# Tuning a nanobody against a GntR-type HTH protein

The target is an HTH gntR-type domain-containing protein from Actinomycetes.

Target sequence: MTDRSQIPEFDPQGPQLVYVALADHIAARIAAGQLAPGARLPAERDLAEEYGVAYLTVRRAARVLRERGLILTVHGKGTFVVDPLPTDEDQQRV

Starting nanobody (VHH), numbered sequentially along the chain: QVQLQESGGGLVQPGGSLRLSCTASESLSDIILMGWYRQISGKERELVARIEIDDGETDYSDSVKGRFTITRDNTKNTVYLQMNSLKRGDTAVYYCNAGYLSDDRLRSIWGQGTQVTVSS

Predicted complex (target, then binder):
């Protein structure tokens, strides 16, 4: 069972670029099972409100997550956590 | 319940070609993705190729880019995987996968798998 205490809080004031920090935080939630395979992600506007960041920051974070193979966006249908999740080697190619 | 019918596997020499096909058993307004995963013996199942049914956008693993091509025929509810320049490392069981929406989640249907063996 993944230890949820290992997921750092999202910190927009930290040393990372904000969109990288957001992408890493969401990736950690996926790895911990808080966002299950196949789960729909909230709309980008709702994510921006949830995390207190600009809309364009969310769009950039989502692009990072797609490049890592963790989410996929289907036009007109939404954005979802992939199933099955990629291995660590697959994620490194991003 | 939708089922996937796979065909086209077999034995081929290195450098050869095979074409896999996968047909959904009935017209499905909710199928939004189809594709292929493979399981190399002793490893986890990995993505090979995926296509969005409505707009035809494709996604390929790096290991098959330039050699494999996924295409769709929406009138037959069928996708094809053209596998060219096959290598011994492509030996695997290939599983068709269809993604559909149910209960606001993307869910998967899997075929039974077809063996592809690349051997001289």
């Amino acid at each position: 069972m993944t230890d949820r205490s290992q997921i750092p809080e999202f910190d927009p004031q930290g040393p990372q670029l904000v969109y990288v920090a957001l992408a890493d935080h969401i990736a950690a939630r996926i790895a911990a099972g808080q966002l299950a395979p196949g789960a729909r992600l909230p709309a980008e506007r709702d994510l921006a409100e949830e995390y207190g960041v600009a809309y364009l920051t969310v769009r950039r974070a989502a692009r990072v997550l797609r490049e890592r193979g963790l989410i996929l966006t289907v036009h007109g249908k939404g954005t979802f956590v992939v199933d099955p999740l990629p291995t660590d080697e697959d994620q490194q190619r991003v | 319940q939708v089922q996937l019918q796979e065909s086209g596997g077999g034995l081929v020499q290195p450098g050869g070609s095979l074409r896999l096909s996968c047909t959904a058993s009935e017209s499905l307004s909710d199928i939004i993705l189809m594709g292929w995963y493979r399981q190399i013996s002793g490893k986890e199942r990995e993505l090979v190729a995926r296509i969005e049914i409505d707009d035809g956008e494709t996604d390929y693993s790096d290991s098959v880019k330039g050699r494999f091509t996924i295409t769709r025929d929406n009138t037959k509810n069928t996708v094809y995987l053209q596998m060219n320049s096959l290598k011994r490392g492509d030996t695997a069981v290939y599983y068709c996968n269809a993604g559909y929406l149910s209960d606001d989640r993307l869910r998967s249907i899997w075929g039974q798998g077809t063996q592809v063996t690349v051997s001289s």

All structures and shifts in binding described here are computational predictions, and none has been checked by measurement.

## The target's strands, from L72 to F80

The first variant makes L101→D in the binder's CDR3, where the leucine rests against target K77 and F80. Given this change, predicted binding drops, so the starting design remains the parent sequence. The aspartate forms a salt bridge with target R40 but gives up the leucine's packing. A charge pair probably cannot repay the loss of nonpolar cover over the phenylalanine ring.

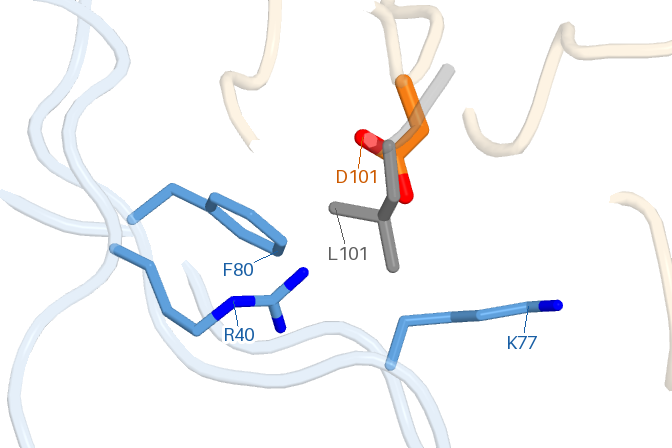
Binder L101→D, with the old side chain in gray, the new one in orange, and target R40, K77 and F80 in blue. Dashes in these pictures mark polar contacts in a single prediction; the description keeps to bonds found in a majority of the models.

Next comes L33→I in CDR1, where the leucine touches target L72 and V74. If isoleucine is introduced, the computed verdict is improvement, and this variant becomes the parent sequence. I33 keeps only the L72 contact, but the binder shifts, bringing its S108 against target D83 and its W110 against target L85. Moving the side chain's branch closer to the backbone may let the whole binding face settle better.

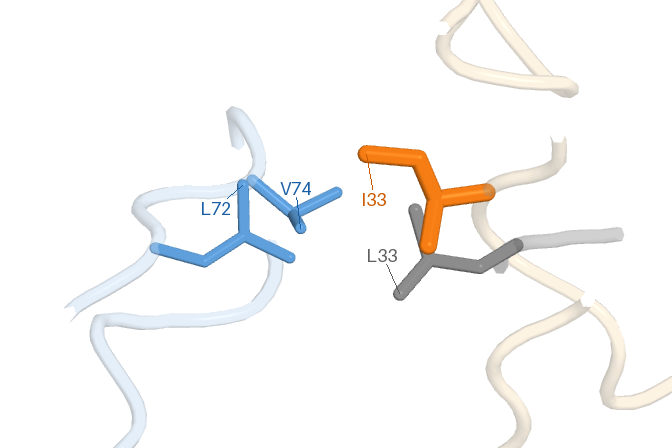
Binder L33→I beside target L72 and V74.

E52→W in CDR2 is paired with L101→S. Binder E52 lies against target V74 and H75 and hydrogen bonds to the histidine's backbone and side chain, while L101 covers target F80. The predicted effect on binding is a large decrease. No reliable bound arrangement emerges, so neither change can be singled out. Tryptophan plausibly crowds a polar site, and serine offers F80 little to lean on.

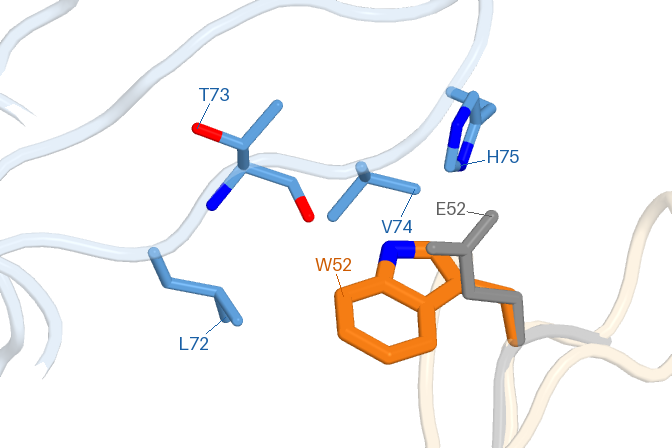
Binder E52→W, overlaid on the parent's pose, with target L72, T73, V74 and H75.

Another variant combines I33→F and L101→Y, replacing side chains that contact target L72 and F80, respectively. Under these changes, modelled binding is far worse. The nanobody cannot be placed with confidence. Both new residues keep plenty of nonpolar surface, so the trouble may be the bulk and rigidity of one or both rings.

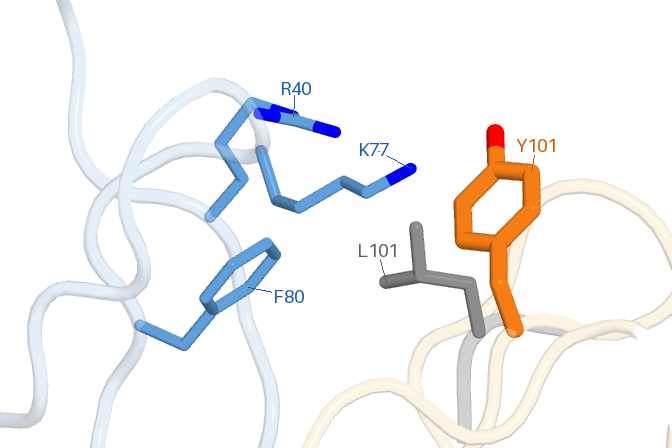
Binder L101→Y, overlaid on the parent's pose, with target R40, K77 and F80.

D55→P alters a CDR2 residue that only grazes target H75. Where this change is made, predicted affinity is roughly preserved, and the parent sequence stays. The proline makes no lasting target contact, and the binder docks differently. The aspartate probably contributes little, although the altered pose makes this a less clean comparison.

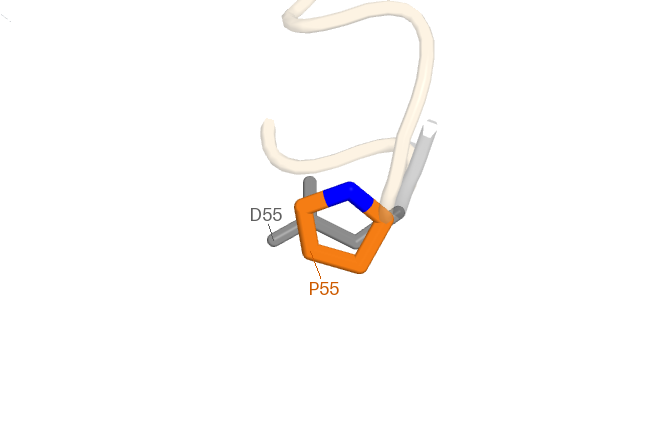
Binder D55→P, with the parent binder overlaid on the new pose.

I32→V shortens a CDR1 side chain that sits against target V74 and K77. With valine here, computed binding drops. V32 retains V74 but loses K77, and the pose shifts so that binder W110 no longer packs against target L85 and P86. In this parent sequence, the cost may come as much from that distant loss as from the missing methyl group.

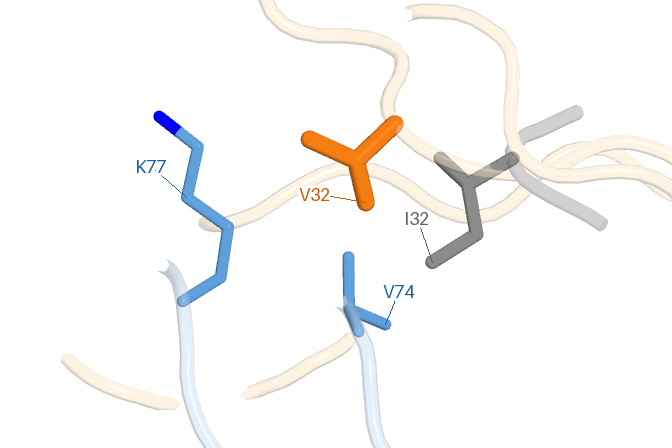
Binder I32→V beside target V74 and K77.

## CDR2, the target's helix and the G38 loop

R50→D in CDR2 comes with R105→L in CDR3. Binder R50 leans on target L72, and R105 hydrogen bonds to the backbone of target P37. If both are introduced, the predicted verdict is improvement, and the pair joins I33 in the parent sequence.

D50 hardly reaches L72, L105 packs against target G38, and binder D59 gains a salt bridge with R66 on the target's helix. Removing positive charge may suit this arginine-rich surface, while leucine can lie close to the backbone that glycine leaves exposed. Either change, or both, could be responsible.

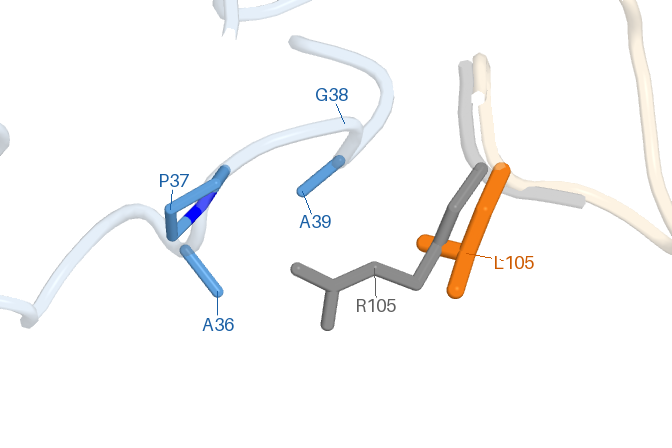
Binder R105→L beside target A36, P37, G38 and A39.

E52→L and D59→W both replace CDR2 acids. Binder E52 hydrogen bonds to target H75 and touches V74, while D59 pairs with target R63 and R66. The expected effect on binding is a large decrease, and no dependable pose is found. Leucine cannot supply the glutamate's hydrogen bonds, and tryptophan cannot form salt bridges, so losing either polar anchor could account for the result.

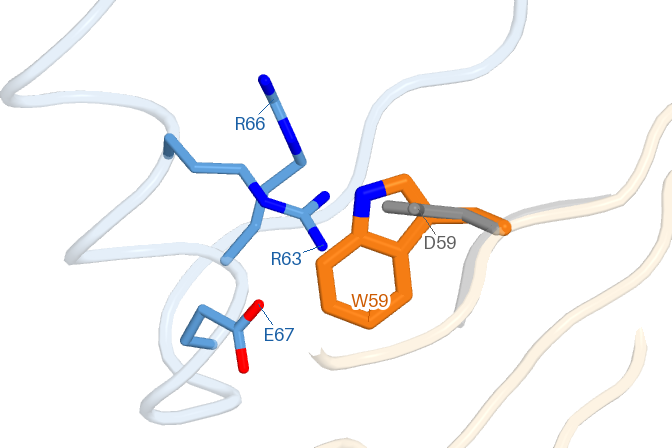
Binder D59→W, overlaid on the parent's pose, with target R63, R66 and E67.

The next variant restores the original leucine with I33→L and adds E57→V. In the current parent sequence, I33 touches both L72 and V74 of the target, and E57 just brushes target H75. Under this pair, predicted binding is worse. L33 contacts only L72, and V57 has no stable partner. The result fits the earlier preference for isoleucine at 33, though the valine may contribute.

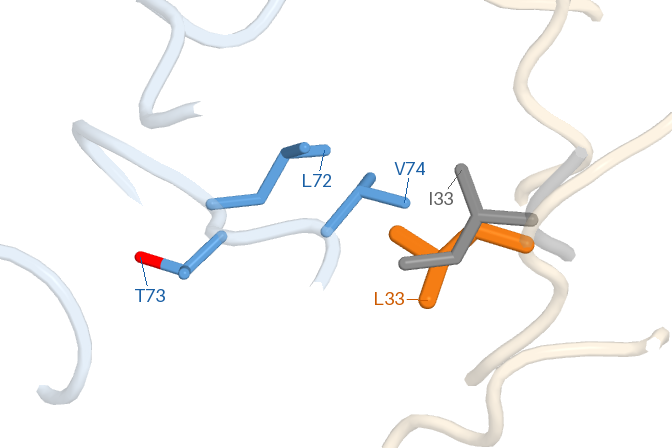
Binder I33→L beside target L72, T73 and V74.

E57→H changes only that CDR2 glutamate, with its glancing contact to target H75. Where histidine is substituted, modelled affinity holds about steady, and the change is not kept. H57 likewise skims H75, and binder W110 gains a hydrogen bond to the backbone of target D83 without evident benefit. The negative charge at 57 appears dispensable.

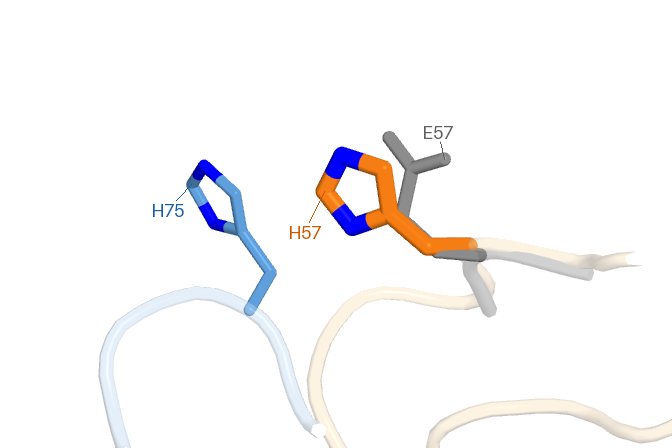
Binder E57→H near target H75.

## CDR3, CDR1 and the framework contacts

L101→I and L106→K come together in CDR3. Both leucines contact target F80, and L106 also touches target L72 and makes a backbone-to-backbone hydrogen bond with target G38. Given these changes, predicted binding drops sharply, leaving no trustworthy pose. Burying a lysine's charge between L72 and F80 is a likely cause, but isoleucine at 101 is not tested alone and may also fit poorly.

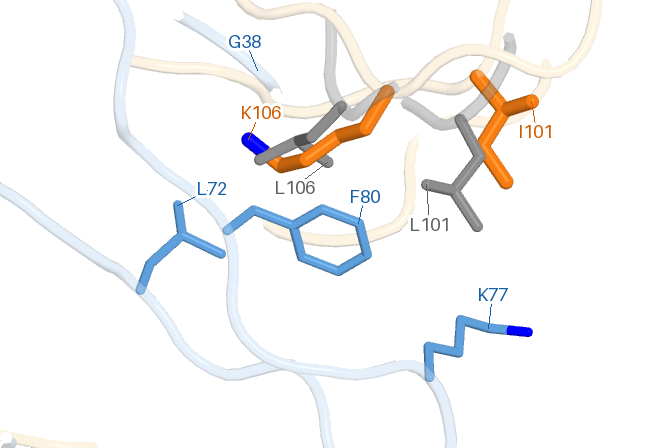
Binder L106→K and L101→I, overlaid on the parent's pose, with target G38, L72, K77 and F80.

M34→I in CDR1 and S102→R in CDR3 replace residues that have no persistent contact with the target. If both are introduced, the computed verdict is severe impairment. Neither new residue engages the target, yet the binder's framework R45 loses its hydrogen bonds to the backbones of target G69 and D83, along with its packing on L85. Local contacts do not explain this. Position 34 usually faces a nanobody's core, so an indirect effect on loop shape is possible.

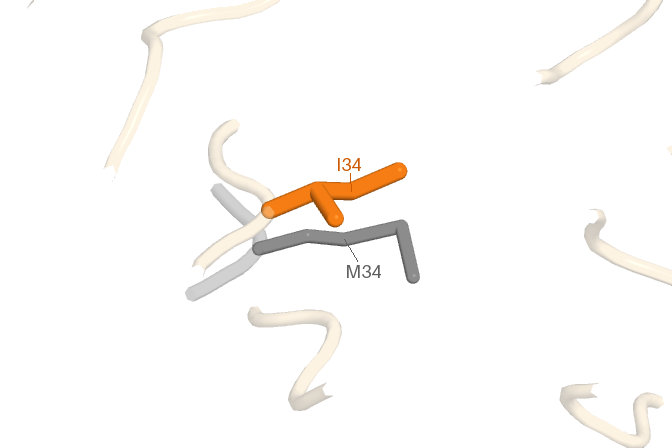
Binder M34→I, with no target residue close enough to be drawn.

D30→N removes a charge from a CDR1 position that has no regular partner on the target. The predicted effect on binding is essentially none, and the parent sequence keeps D30. The asparagine also stays unengaged. Binder E52 loses its hydrogen bond to the side chain of target H75, which suggests that this particular bond is not essential.

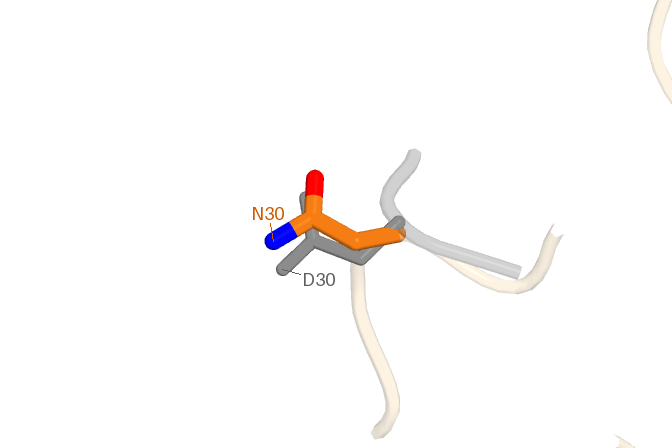
Binder D30→N, with no target residue in drawing range.

D104→E lengthens a CDR3 acid that lightly touches target G38, R40 and F80. Under this change, modelled binding is about the same, so it is not carried forward. E104 reaches far enough to form a salt bridge with R40. The cost of shedding water and ordering a longer side chain may cancel that attraction.

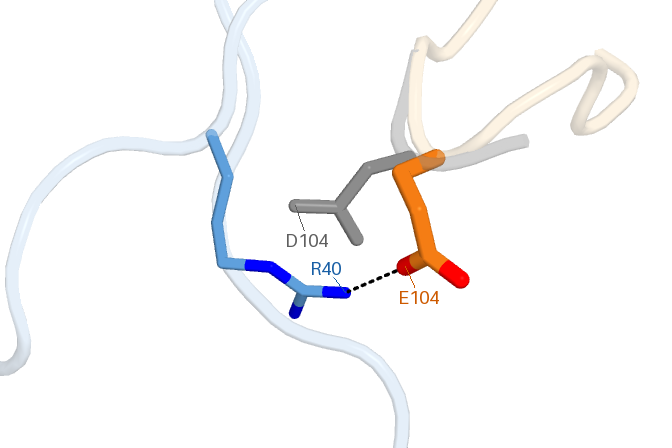
Binder D104→E beside target R40.

I32→F puts a ring where the binder's isoleucine meets target V74 and K77. Where this change is made, predicted affinity falls steeply. F32 still touches both residues, while binder E52 loses its hydrogen bond to the target's H75 side chain. That bond also disappears with D30→N at no apparent cost, so the contacts alone do not explain the fall. The ring may simply be too bulky to sit comfortably.

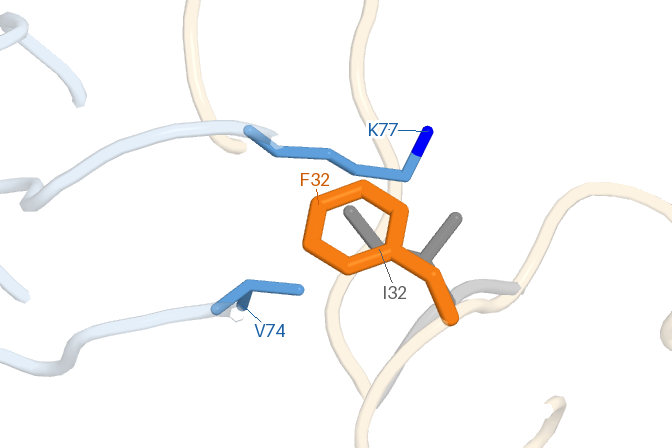
Binder I32→F beside target V74 and K77.

L105→H is combined with S108→K. Binder L105 lies on target G38, and S108 rests against target D83 and hydrogen bonds to it through the serine's backbone. Given this pair, computed binding drops.

H105 keeps G38 and hydrogen bonds to D83, while K108 packs against target V82 and bonds backbone to backbone with D83. The pose shifts, adding contacts from binder Y37, E44 and L106 to target R66, Q91 and V82, respectively. However, binder R45 loses its hold on target G69, D83 and L85, which may outweigh all those gains.

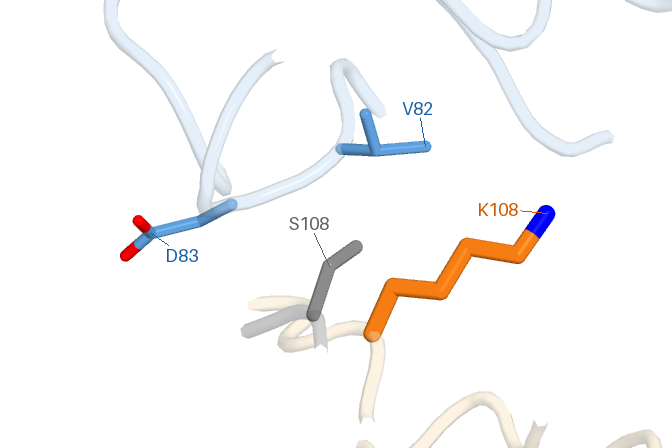
Binder S108→K beside target V82 and D83.

I32→V returns, now in a parent sequence carrying D50 and L105, where I32 still contacts target V74 and K77. If valine is introduced here, the predicted verdict is no appreciable change, and I32 stays. This time V32 keeps both contacts, and binder L101 also reaches K77. Whether the smaller residue is tolerated seems to depend on how the rest of the binder is seated.

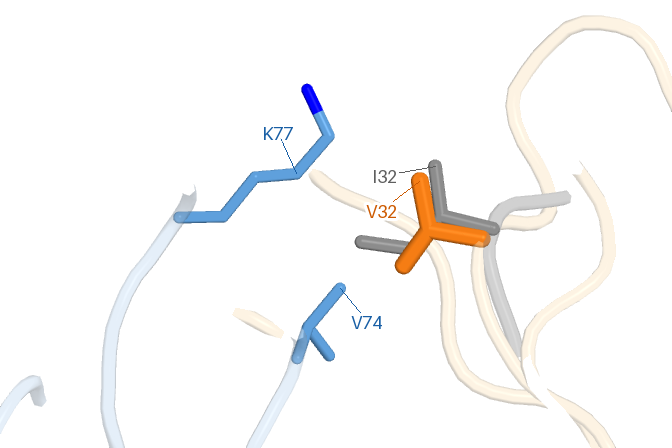
Binder I32→V in the later parent sequence, beside target V74 and K77.

## The whole interface

The best design overall carries L33→I, R50→D and R105→L. It is predicted to bind far better than the starting nanobody, with moderate confidence in the modelled interface.

Final sequence: QVQLQESGGGLVQPGGSLRLSCTASESLSDIIIMGWYRQISGKERELVADIEIDDGETDYSDSVKGRFTITRDNTKNTVYLQMNSLKRGDTAVYYCNAGYLSDDLLRSIWGQGTQVTVSS

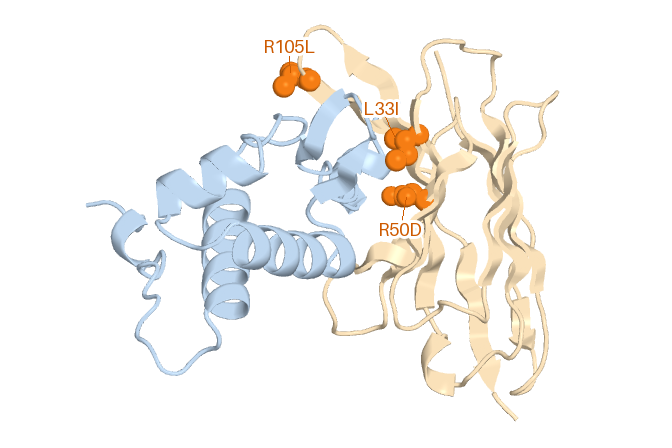
The final complex, with the target in pale blue, the binder in pale orange, and side chains that differ from the start as orange spheres.

The predictions favor medium-sized aliphatic side chains over the target's L72, V74, K77 and F80: isoleucine at binder positions 32 and 33, and leucine at 101 and 106. Valine at 32 is tolerated in only one of the backgrounds tried. Phenylalanine at 32 and aspartate at 101 are each disfavored alone, while the evidence against rings at 33 and 101, or lysine at 106, comes from paired changes.

Around that patch, they favor acids in CDR2, with E52 at target H75 and D59 facing target R63 and R66, plus the combination of D50 and L105 in place of arginines. The framework also carries part of the modelled interface, with the W110 ring against target V82 and P84 to P86, and R45 bonding to the target's backbone. Both variants that lose the R45 contacts fare worse.

Binder positions 30, 55, 57 and 104 each accept a substitution with little predicted effect. Extra polar contacts at the rim bring no dependable gain, so the predictions favor keeping the aliphatic packing, the CDR2 anchors and the framework contacts intact, and avoiding added bulk or charge over the hydrophobic patch.